The binder covers a stretch of helices and loops on its target, a haloacid dehalogenase superfamily protein (subfamily IA) from Streptosporangiales. This surface mixes greasy side chains, charged groups and exposed backbone.

Target sequence: MGVELVIFDCDGTLVDSEPISVRVGTAALRRLGWSIDEAEYTELFVGCTNEFWAEQVGETPPGWRERLDAEYEAAIKAELRVIAGIEAALDRLDLPSCVASNGRHRNIRRSLEITGLAERFSGRVFSAEDVTRGKPAPDLFLHAAATMGADPERCVVVEDSPFGVMAAVSAGMRCLAYAGGLHPATRLTGAGATHLFHDPAGLPELLTGLD

Starting binder, a helical miniprotein of 94 residues: SEEEEIIEILKEEVDEFKDKTEETVELVKENDDDDKDEELMEIVEELIEIYQEILEEIRKLTSDEAFKLLVKFVKEYIKVDQLKNYFLIKRLKK

Computed backbone of the complex, before any changes:
Amino acid sequence: MGVELVIFDCDGTLVDSEPISVRVGTAALRRLGWSIDEAEYTELFVGCTNEFWAEQVGETPPGWRERLDAEYEAAIKAELRVIAGIEAALDRLDLPSCVASNGRHRNIRRSLEITGLAERFSGRVFSAEDVTRGKPAPDLFLHAAATMGADPERCVVVEDSPFGVMAAVSAGMRCLAYAGGLHPATRLTGAGATHLFHDPAGLPELLTGLD
Amino acid sequence: SEEEEIIEILKEEVDEFKDKTEETVELVKENDDDDKDEELMEIVEELIEIYQEILEEIRKLTSDEAFKLLVKFVKEYIKVDQLKNYFLIKRLKK
Repeated sequence: MGVELVIFDCDGTLVDSEPISVRVGTAALRRLGWSIDEAEYTELFVGCTNEFWAEQVGETPPGWRERLDAEYEAAIKAELRVIAGIEAALDRLDLPSCVASNGRHRNIRRSLEITGLAERFSGRVFSAEDVTRGKPAPDLFLHAAATMGADPERCVVVEDSPFGVMAAVSAGMRCLAYAGGLHPATRLTGAGATHLFHDPAGLPELLTGLD
Repeated sequence: SEEEEIIEILKEEVDEFKDKTEETVELVKENDDDDKDEELMEIVEELIEIYQEILEEIRKLTSDEAFKLLVKFVKEYIKVDQLKNYFLIKRLKK
């Protein structure tokens, strides 16, 4: 079955935002009195929904959330880089592609602009804001495929998170899961990943091999 | 066929797993006794192992029916992940 569309997640797949989230988020929870380190934060919260995160954190002092948002925004502006190898992969990709992210459009655009990827995906960025249900529901990936004119069976999703992998599988799409990030391989396979990869520069070869 | 027979067995295992998962969720929700945390954690760890075993068996199959079963079963991952994290979060807040 030939691949006709590649759908990229953004955070943790195109842009290396997760280490920033972990550092900033861990420090914020420690100010609330949690006995948490970055490894534990990673296990619990990387890839989770905003709703889950908010539920676990609960009530916060006045100003705490605003400080967290400001710290995160400042760190993103100062530190955000592409995922190593992804530019090389995109330079060699001969298939149509797009971005589909649980983030808001404003945040996706900012990340892509900071990292220099925005022009590559102009007009082909999809957000959970565009659909009823974000990842792990299939709605976002199905919406992206429909808008791009591709059958789900001929789409491949590139993801780094269990919820994104679940969304791809639920949409009837094959999923290449990046295992070089913060999610352990066992959680990615547990969510249903078709294949794992550690070096994004090799993505064009992996996509060719899916035929 | 042989794959059709395996799929019917796996459907039953998926149904039993879903029932066990729901029972475990209710036990964890109703538990107000920290002394039972270790016992409940062992049940959750066993559930995680069973999830992975069933998932691996479904993924060995290639038919459309097997794929539909895979999609259905992967939805249980959220519940399993939440159970796993419940006890870690409980510890970290203390």

All structures here are computed, and the effects on binding are estimates that no experiment has checked. Every swap is in the binder, and each mutant is compared with the parent sequence, the best design up to that point.

Q: What happens with Leu55 to Met, Phe67 to Met and Val74 to Leu?

A: The mutant is predicted to be harmless, with no real gain, so the parent sequence stays. In the second helix, Met55 rests on target Gly190 as leucine does. In the third, Leu74 adds target Val169 to its contacts, while Met67 leaves target Gly172 and only grazes Val169. These greasy replacements may roughly cancel out.

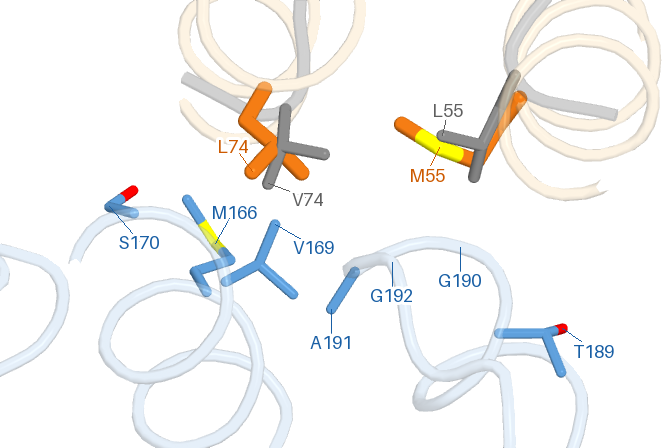
Val74 to Leu and Leu55 to Met near target Met166, Val169 and Gly190, with old side chains gray, new ones orange and target residues blue. Each close-up shows one of several predicted models, with close polar atoms joined by dashes; the text follows the consensus of the predictions, so the two can differ.

Q: How do Leu55 to Ser, Val74 to Trp and Asp81 to Lys fare?

A: Predicted binding is weaker, and the mutant is dropped. It has no reliable placement, so only the old contacts offer clues. Asp81 forms a salt bridge with target Arg187, which lysine could repel, and tryptophan may be too bulky against target Met166 and Ala191.

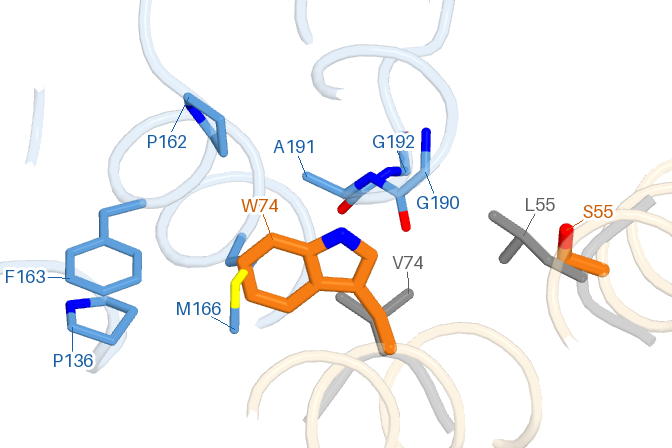
Val74 to Trp and Leu55 to Ser, laid onto the parent's pose near target Met166, Gly190 and Ala191.

Q: What about Val25 to Ile, Leu55 to Lys, Val71 to Ile and Lys93 to Arg?

A: This set is computed to be unfavorable and is not kept. The model cannot dock it with confidence. Three swaps are conservative, which makes the new charge at 55, beside target Gly190, a plausible but unproven cause.

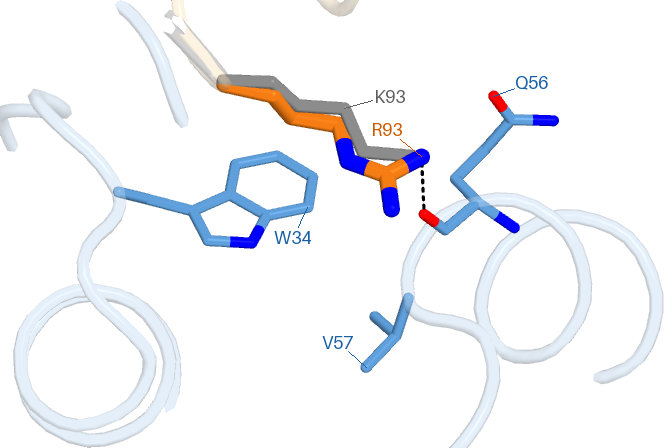
Lys93 to Arg near target Trp34, Gln56 and Val57.

Q: What follows from Leu55 to Lys, Phe67 to Val, Tyr77 to Trp and Leu88 to Tyr?

A: These swaps are predicted to be harmful and are discarded. The binding geometry is again uncertain. Valine may not reach target Gly172, and larger rings at 77 and 88 could crowd target Met166 and Leu44.

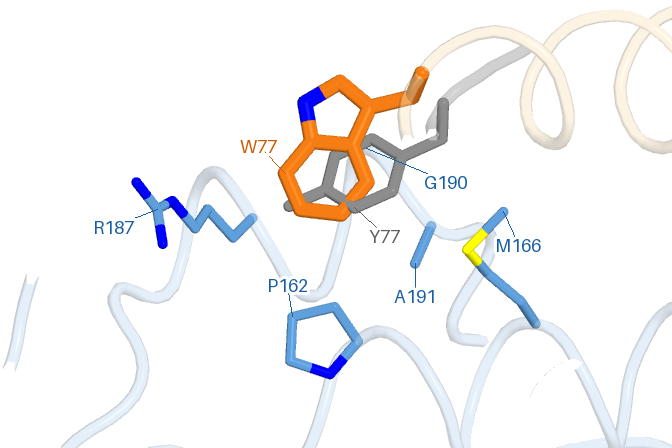
Tyr77 to Trp near target Pro162, Met166 and Arg187.

Q: How does the binder respond to Arg59 to Gln, Tyr77 to Phe and Leu88 to Lys?

A: Predicted binding is stronger, and this mutant becomes the parent sequence. Lys88 keeps leucine's contact with target Leu44 and adds a salt bridge to Glu43. Lysine suits such a spot, having a greasy stem and a charged tip. Phe77 gives up a hydrogen bond to target Arg187 but lies against it and Ala191, while Gln59 loses the bond to target Ala193's backbone. The new salt bridge may help, though no swap is tested alone.

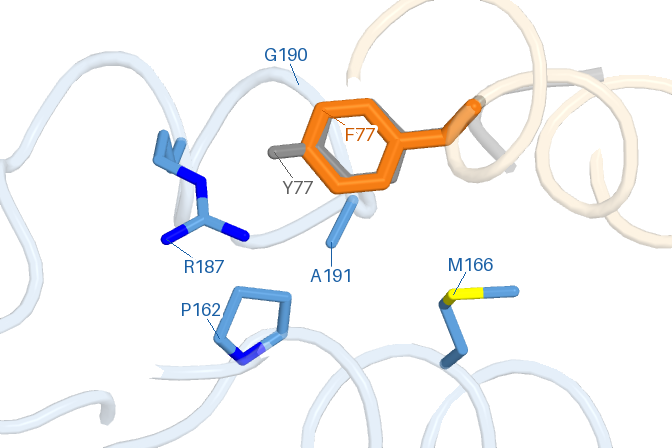
Tyr77 to Phe near target Pro162, Arg187 and Ala191.

Q: What do Tyr51 to Thr, Val74 to Ala, Phe77 to His and Lys88 to Arg do?

A: They are predicted to be very damaging and are rejected. No dependable complex emerges. Threonine is probably too short for Tyr51's hydrogen bond to the backbone of target Gly190, and Ala74 and His77 offer less greasy surface around target Ala191.

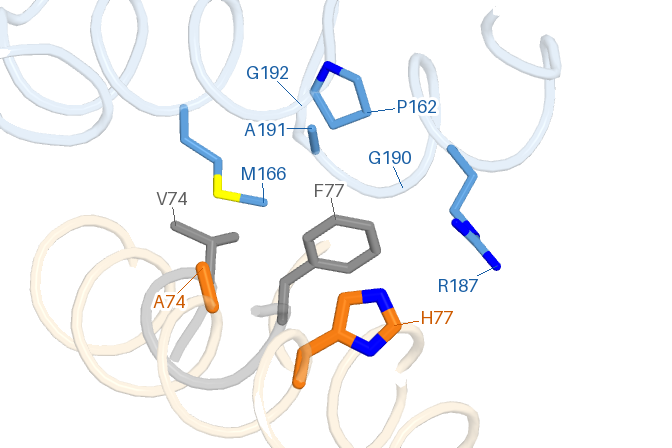
Phe77 to His and Val74 to Ala near target Pro162, Gly190 and Ala191.

Q: And Gln59 to Lys, Leu70 to Met, Phe77 to Leu and Lys88 to Leu?

A: Predicted binding is weaker, so the parent sequence stands. Leu88 still meets target Leu44 but cannot pair with Glu43, which fits a useful role for lysine here. Leu77 also trades target Pro162, Arg187 and Gly190 for Met166, and Met70 only brushes target Val169.

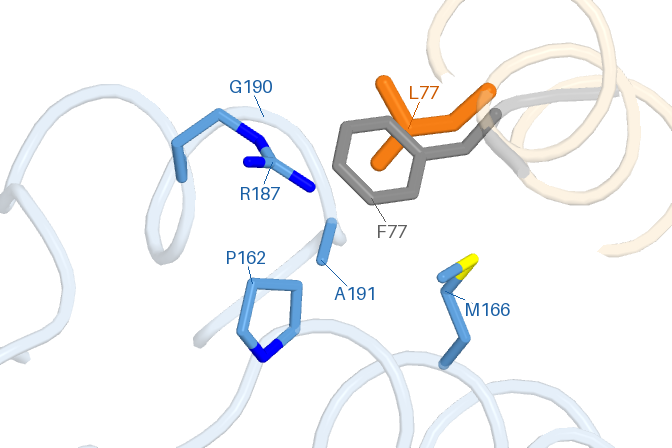
Phe77 to Leu near target Pro162, Met166 and Ala191.

Q: What comes of Leu55 to Gln, Phe67 to Tyr, Val74 to Thr and Gln82 to Val?

A: The combination is computed to be unfavorable and is set aside. Gln55 and Tyr67 gain hydrogen bonds to the target backbone at Gly190 and Met173. However, Tyr51 and Phe77 no longer pack against target Gly190, and position 82 loses target Phe52. The new bonds may not repay the lost packing, since polar groups must shed water to form them.

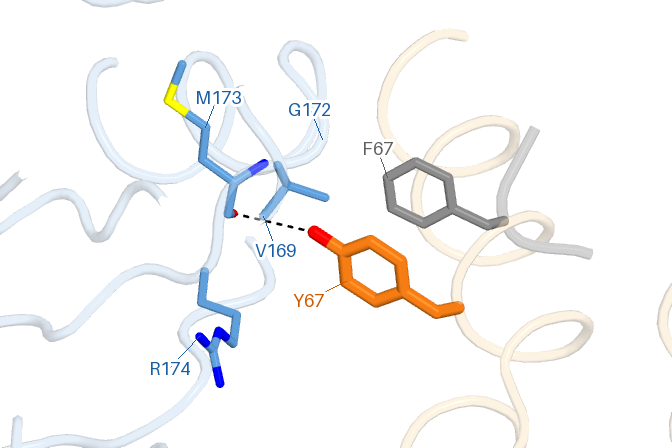
Phe67 to Tyr near target Val169, Gly172 and Met173.

Q: What is the effect of Gln82 to Phe, Ile89 to Pro and Leu92 to Phe?

A: It is predicted to be harmful, and the swaps are dropped. Ile89 sits among target Trp34, Leu44, Phe45, Phe52 and Gln56, whereas proline reaches only the last two. Phe92 loses the backbone hydrogen bond to target Ser35, perhaps because proline distorts the end of the helix.

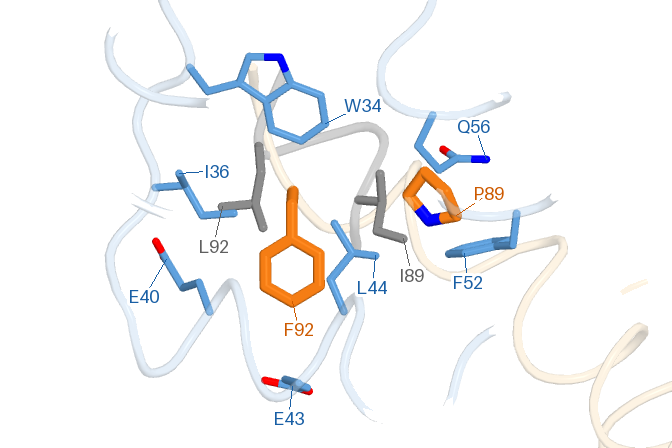
Leu92 to Phe and Ile89 to Pro near target Trp34, Leu44 and Phe52.

Q: How about Ile78 to Thr, Ile89 to Asn and Leu92 to Ile?

A: Predicted binding is far weaker, and nothing carries forward. The model finds no convincing fit. Small polar side chains are likely poor partners for target Phe163 and Met166 at position 78, and for the aromatic cluster at 89.

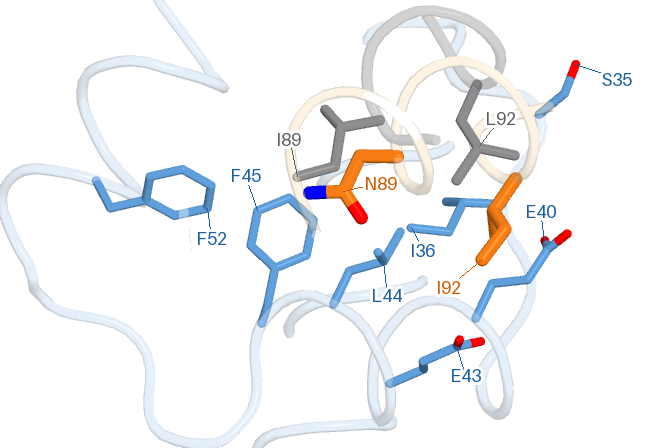
Ile89 to Asn and Leu92 to Ile, laid onto the parent's pose near target Ile36, Leu44 and Phe52.

Q: What results from Glu12 to Lys, Leu70 to Lys and Ile89 to Arg?

A: The mutant is predicted to be highly advantageous and becomes the parent sequence. Lys70 keeps target Val169 and adds a hydrogen bond to the backbone of Gly192. Arg89 loses target Trp34 and Phe52, but retains Leu44 and Phe45 and hydrogen bonds to Gln56. Both long side chains can pack with their stems while bonding with their tips, which may explain the gain. Lys12 makes no lasting target contact.

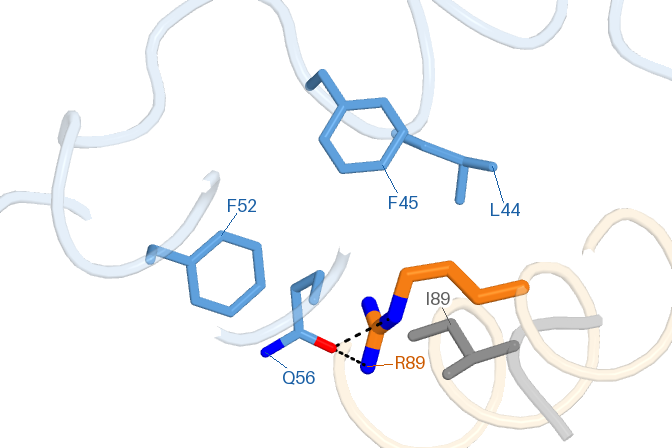
Ile89 to Arg near target Leu44, Phe45 and Gln56, with the old binder laid onto the new pose.

Q: Where do Tyr51 to Gln, Leu55 to Tyr and Asn85 to Val lead?

A: They are computed to be very unfavorable and are not adopted. The binder's position becomes uncertain. Tyr51 and Leu55 both meet target Gly190, and a glycine leaves the backbone exposed, so the fit there may depend closely on side-chain shape.

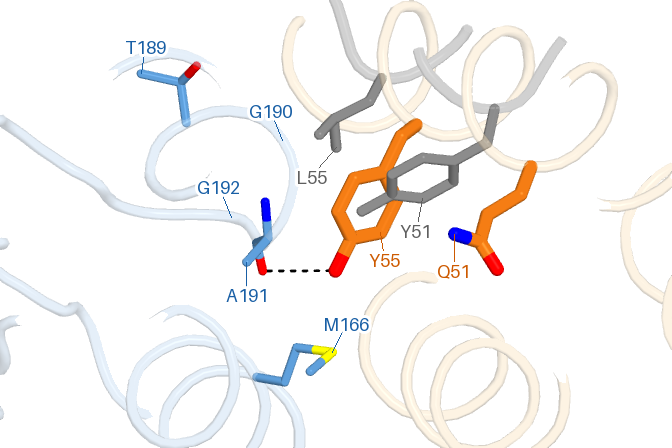
Leu55 to Tyr and Tyr51 to Gln near target Thr189, Gly190 and Ala191.

Q: What happens with Arg89 to Leu, Lys93 to Arg and Lys94 to Tyr?

A: Predicted binding is much weaker, so the parent sequence remains. Leu89 regains target Trp34 and Phe52 but loses the hydrogen bond to Gln56. Arg93 lacks lysine's bond to target Val57, and Val74 slips off target Met166 and Val169. These shifts do not clearly explain so large a drop.

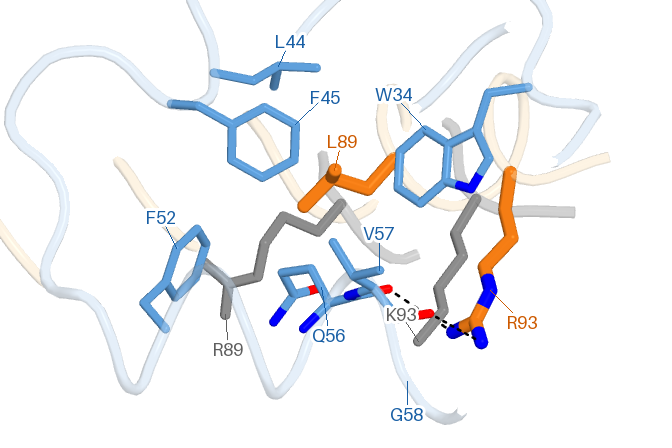
Arg89 to Leu and Lys93 to Arg near target Trp34, Phe52 and Gln56.

Q: How do Glu2 to Asp, Leu55 to Lys and Val80 to Leu turn out?

A: They are predicted to be very harmful and are discarded. No trustworthy arrangement is found. Only position 55 touches the target steadily in the parent, adding to the suspicion that lysine fits poorly against target Gly190.

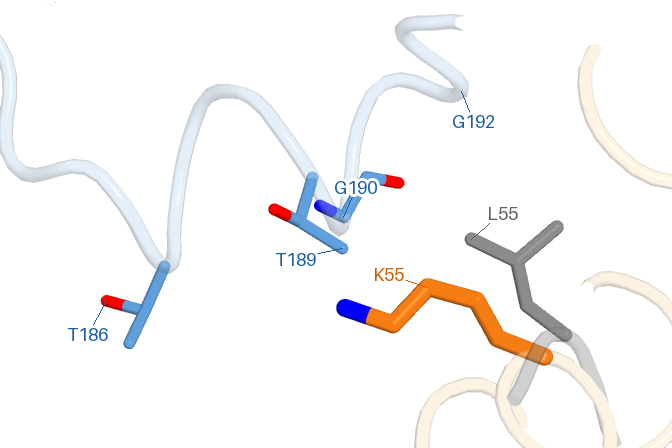
Leu55 to Lys, laid onto the parent's pose near target Thr189 and Gly190.

Q: What about Lys70 to Gln, Val74 to Leu, Phe77 to Met and Leu92 to Glu?

A: Predicted binding falls sharply, and the mutant is rejected. Its docking is unresolved. Gln70 may miss the backbone of target Gly192, and Glu92 would put a negative charge beside target Glu40. Leu74 appears in an earlier, tolerated mutant, so it is a less obvious suspect.

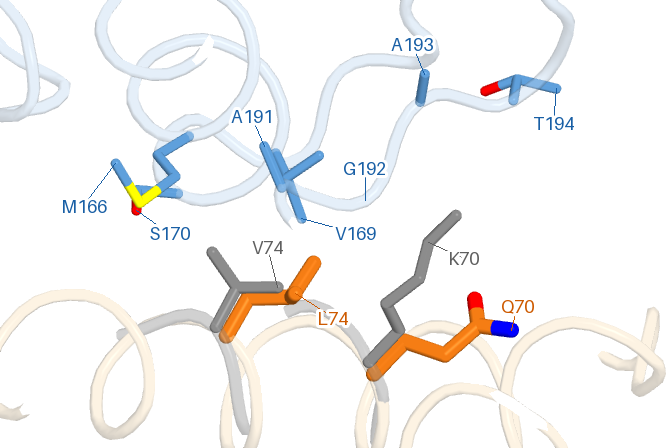
Val74 to Leu and Lys70 to Gln, laid onto the parent's pose near target Met166, Val169 and Gly192.

Q: What do Val74 to Ile, Lys93 to Trp and Lys94 to Thr bring?

A: They are predicted to be very damaging and are left behind. The model gives no firm placement. Tryptophan probably cannot reproduce Lys93's hydrogen bonds to the target backbone at Gln56 and Val57, though the other swaps may contribute.

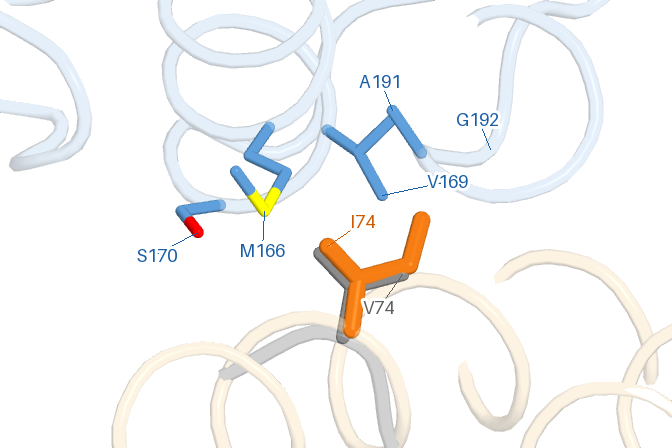
Val74 to Ile, laid onto the parent's pose near target Met166 and Val169.

Q: What is the outcome of Lys20 to Gln, Phe73 to Leu, Asn85 to Leu and Arg89 to Ile?

A: The mutant is predicted to be helpful and becomes the parent sequence. Asn85 meets only target Leu44, while Leu85 also reaches Phe52 and Phe163. Ile89 gives up the hydrogen bond to target Gln56 and recovers Trp34 and Phe52. Together they plausibly fill this greasy patch better, although Gln20 and Leu73, which lack steady target contacts, could act through the fold.

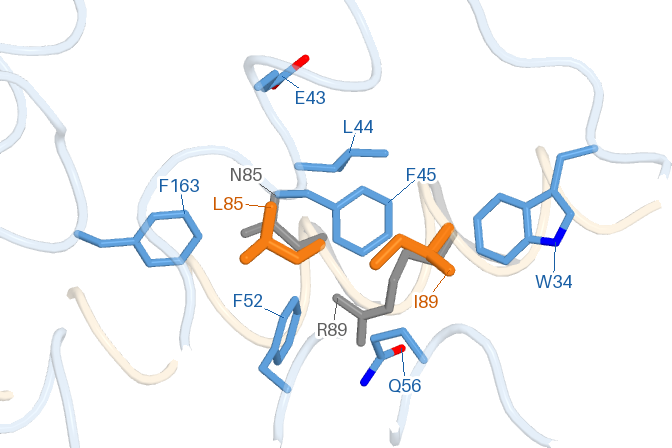
Arg89 to Ile and Asn85 to Leu near target Leu44, Phe52 and Phe163.

That mutant is the best overall, with a confidently modeled interface and far stronger predicted binding than the start. It carries Lys12, Gln20, Gln59, Lys70, Leu73, Phe77, Leu85 and Lys88, with position 89 back to isoleucine.

Final sequence: SEEEEIIEILKKEVDEFKDQTEETVELVKENDDDDKDEELMEIVEELIEIYQEILEEIQKLTSDEAFKLKVKLVKEFIKVDQLKLYFKIKRLKK

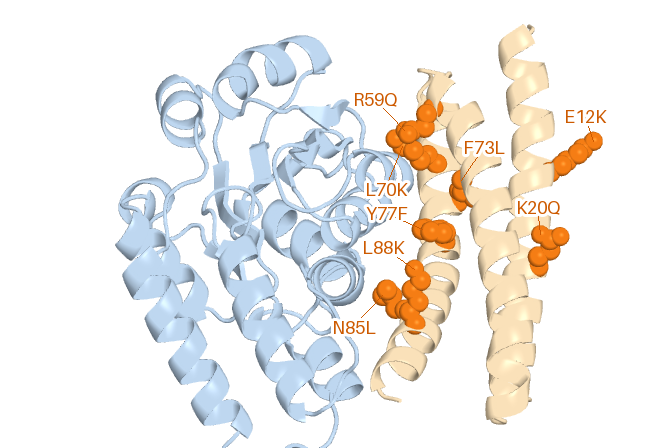
The whole final complex, with the target pale blue, the binder pale orange and side chains that differ from the start as orange spheres.

The predictions favor a binder whose third helix spans two greasy patches. Leu85 and Ile89 cover the one around target Leu44 and Phe52, with Leu92 alongside on Ile36. Val71, Val74, Phe77 and Ile78 cover the one around target Met166 and Val169. At the edges, they favor lysines: at 88 for target Glu43, and at 70 and 93 for exposed target backbone. From the second helix, Tyr51 and a greasy residue at 55 meet target Gly190.

Since the swaps come in groups, the cautions are inferences. The predictions argue against lysine at 55, short polar residues at 51, 78 and 89, proline at 89, and a negative charge at 92.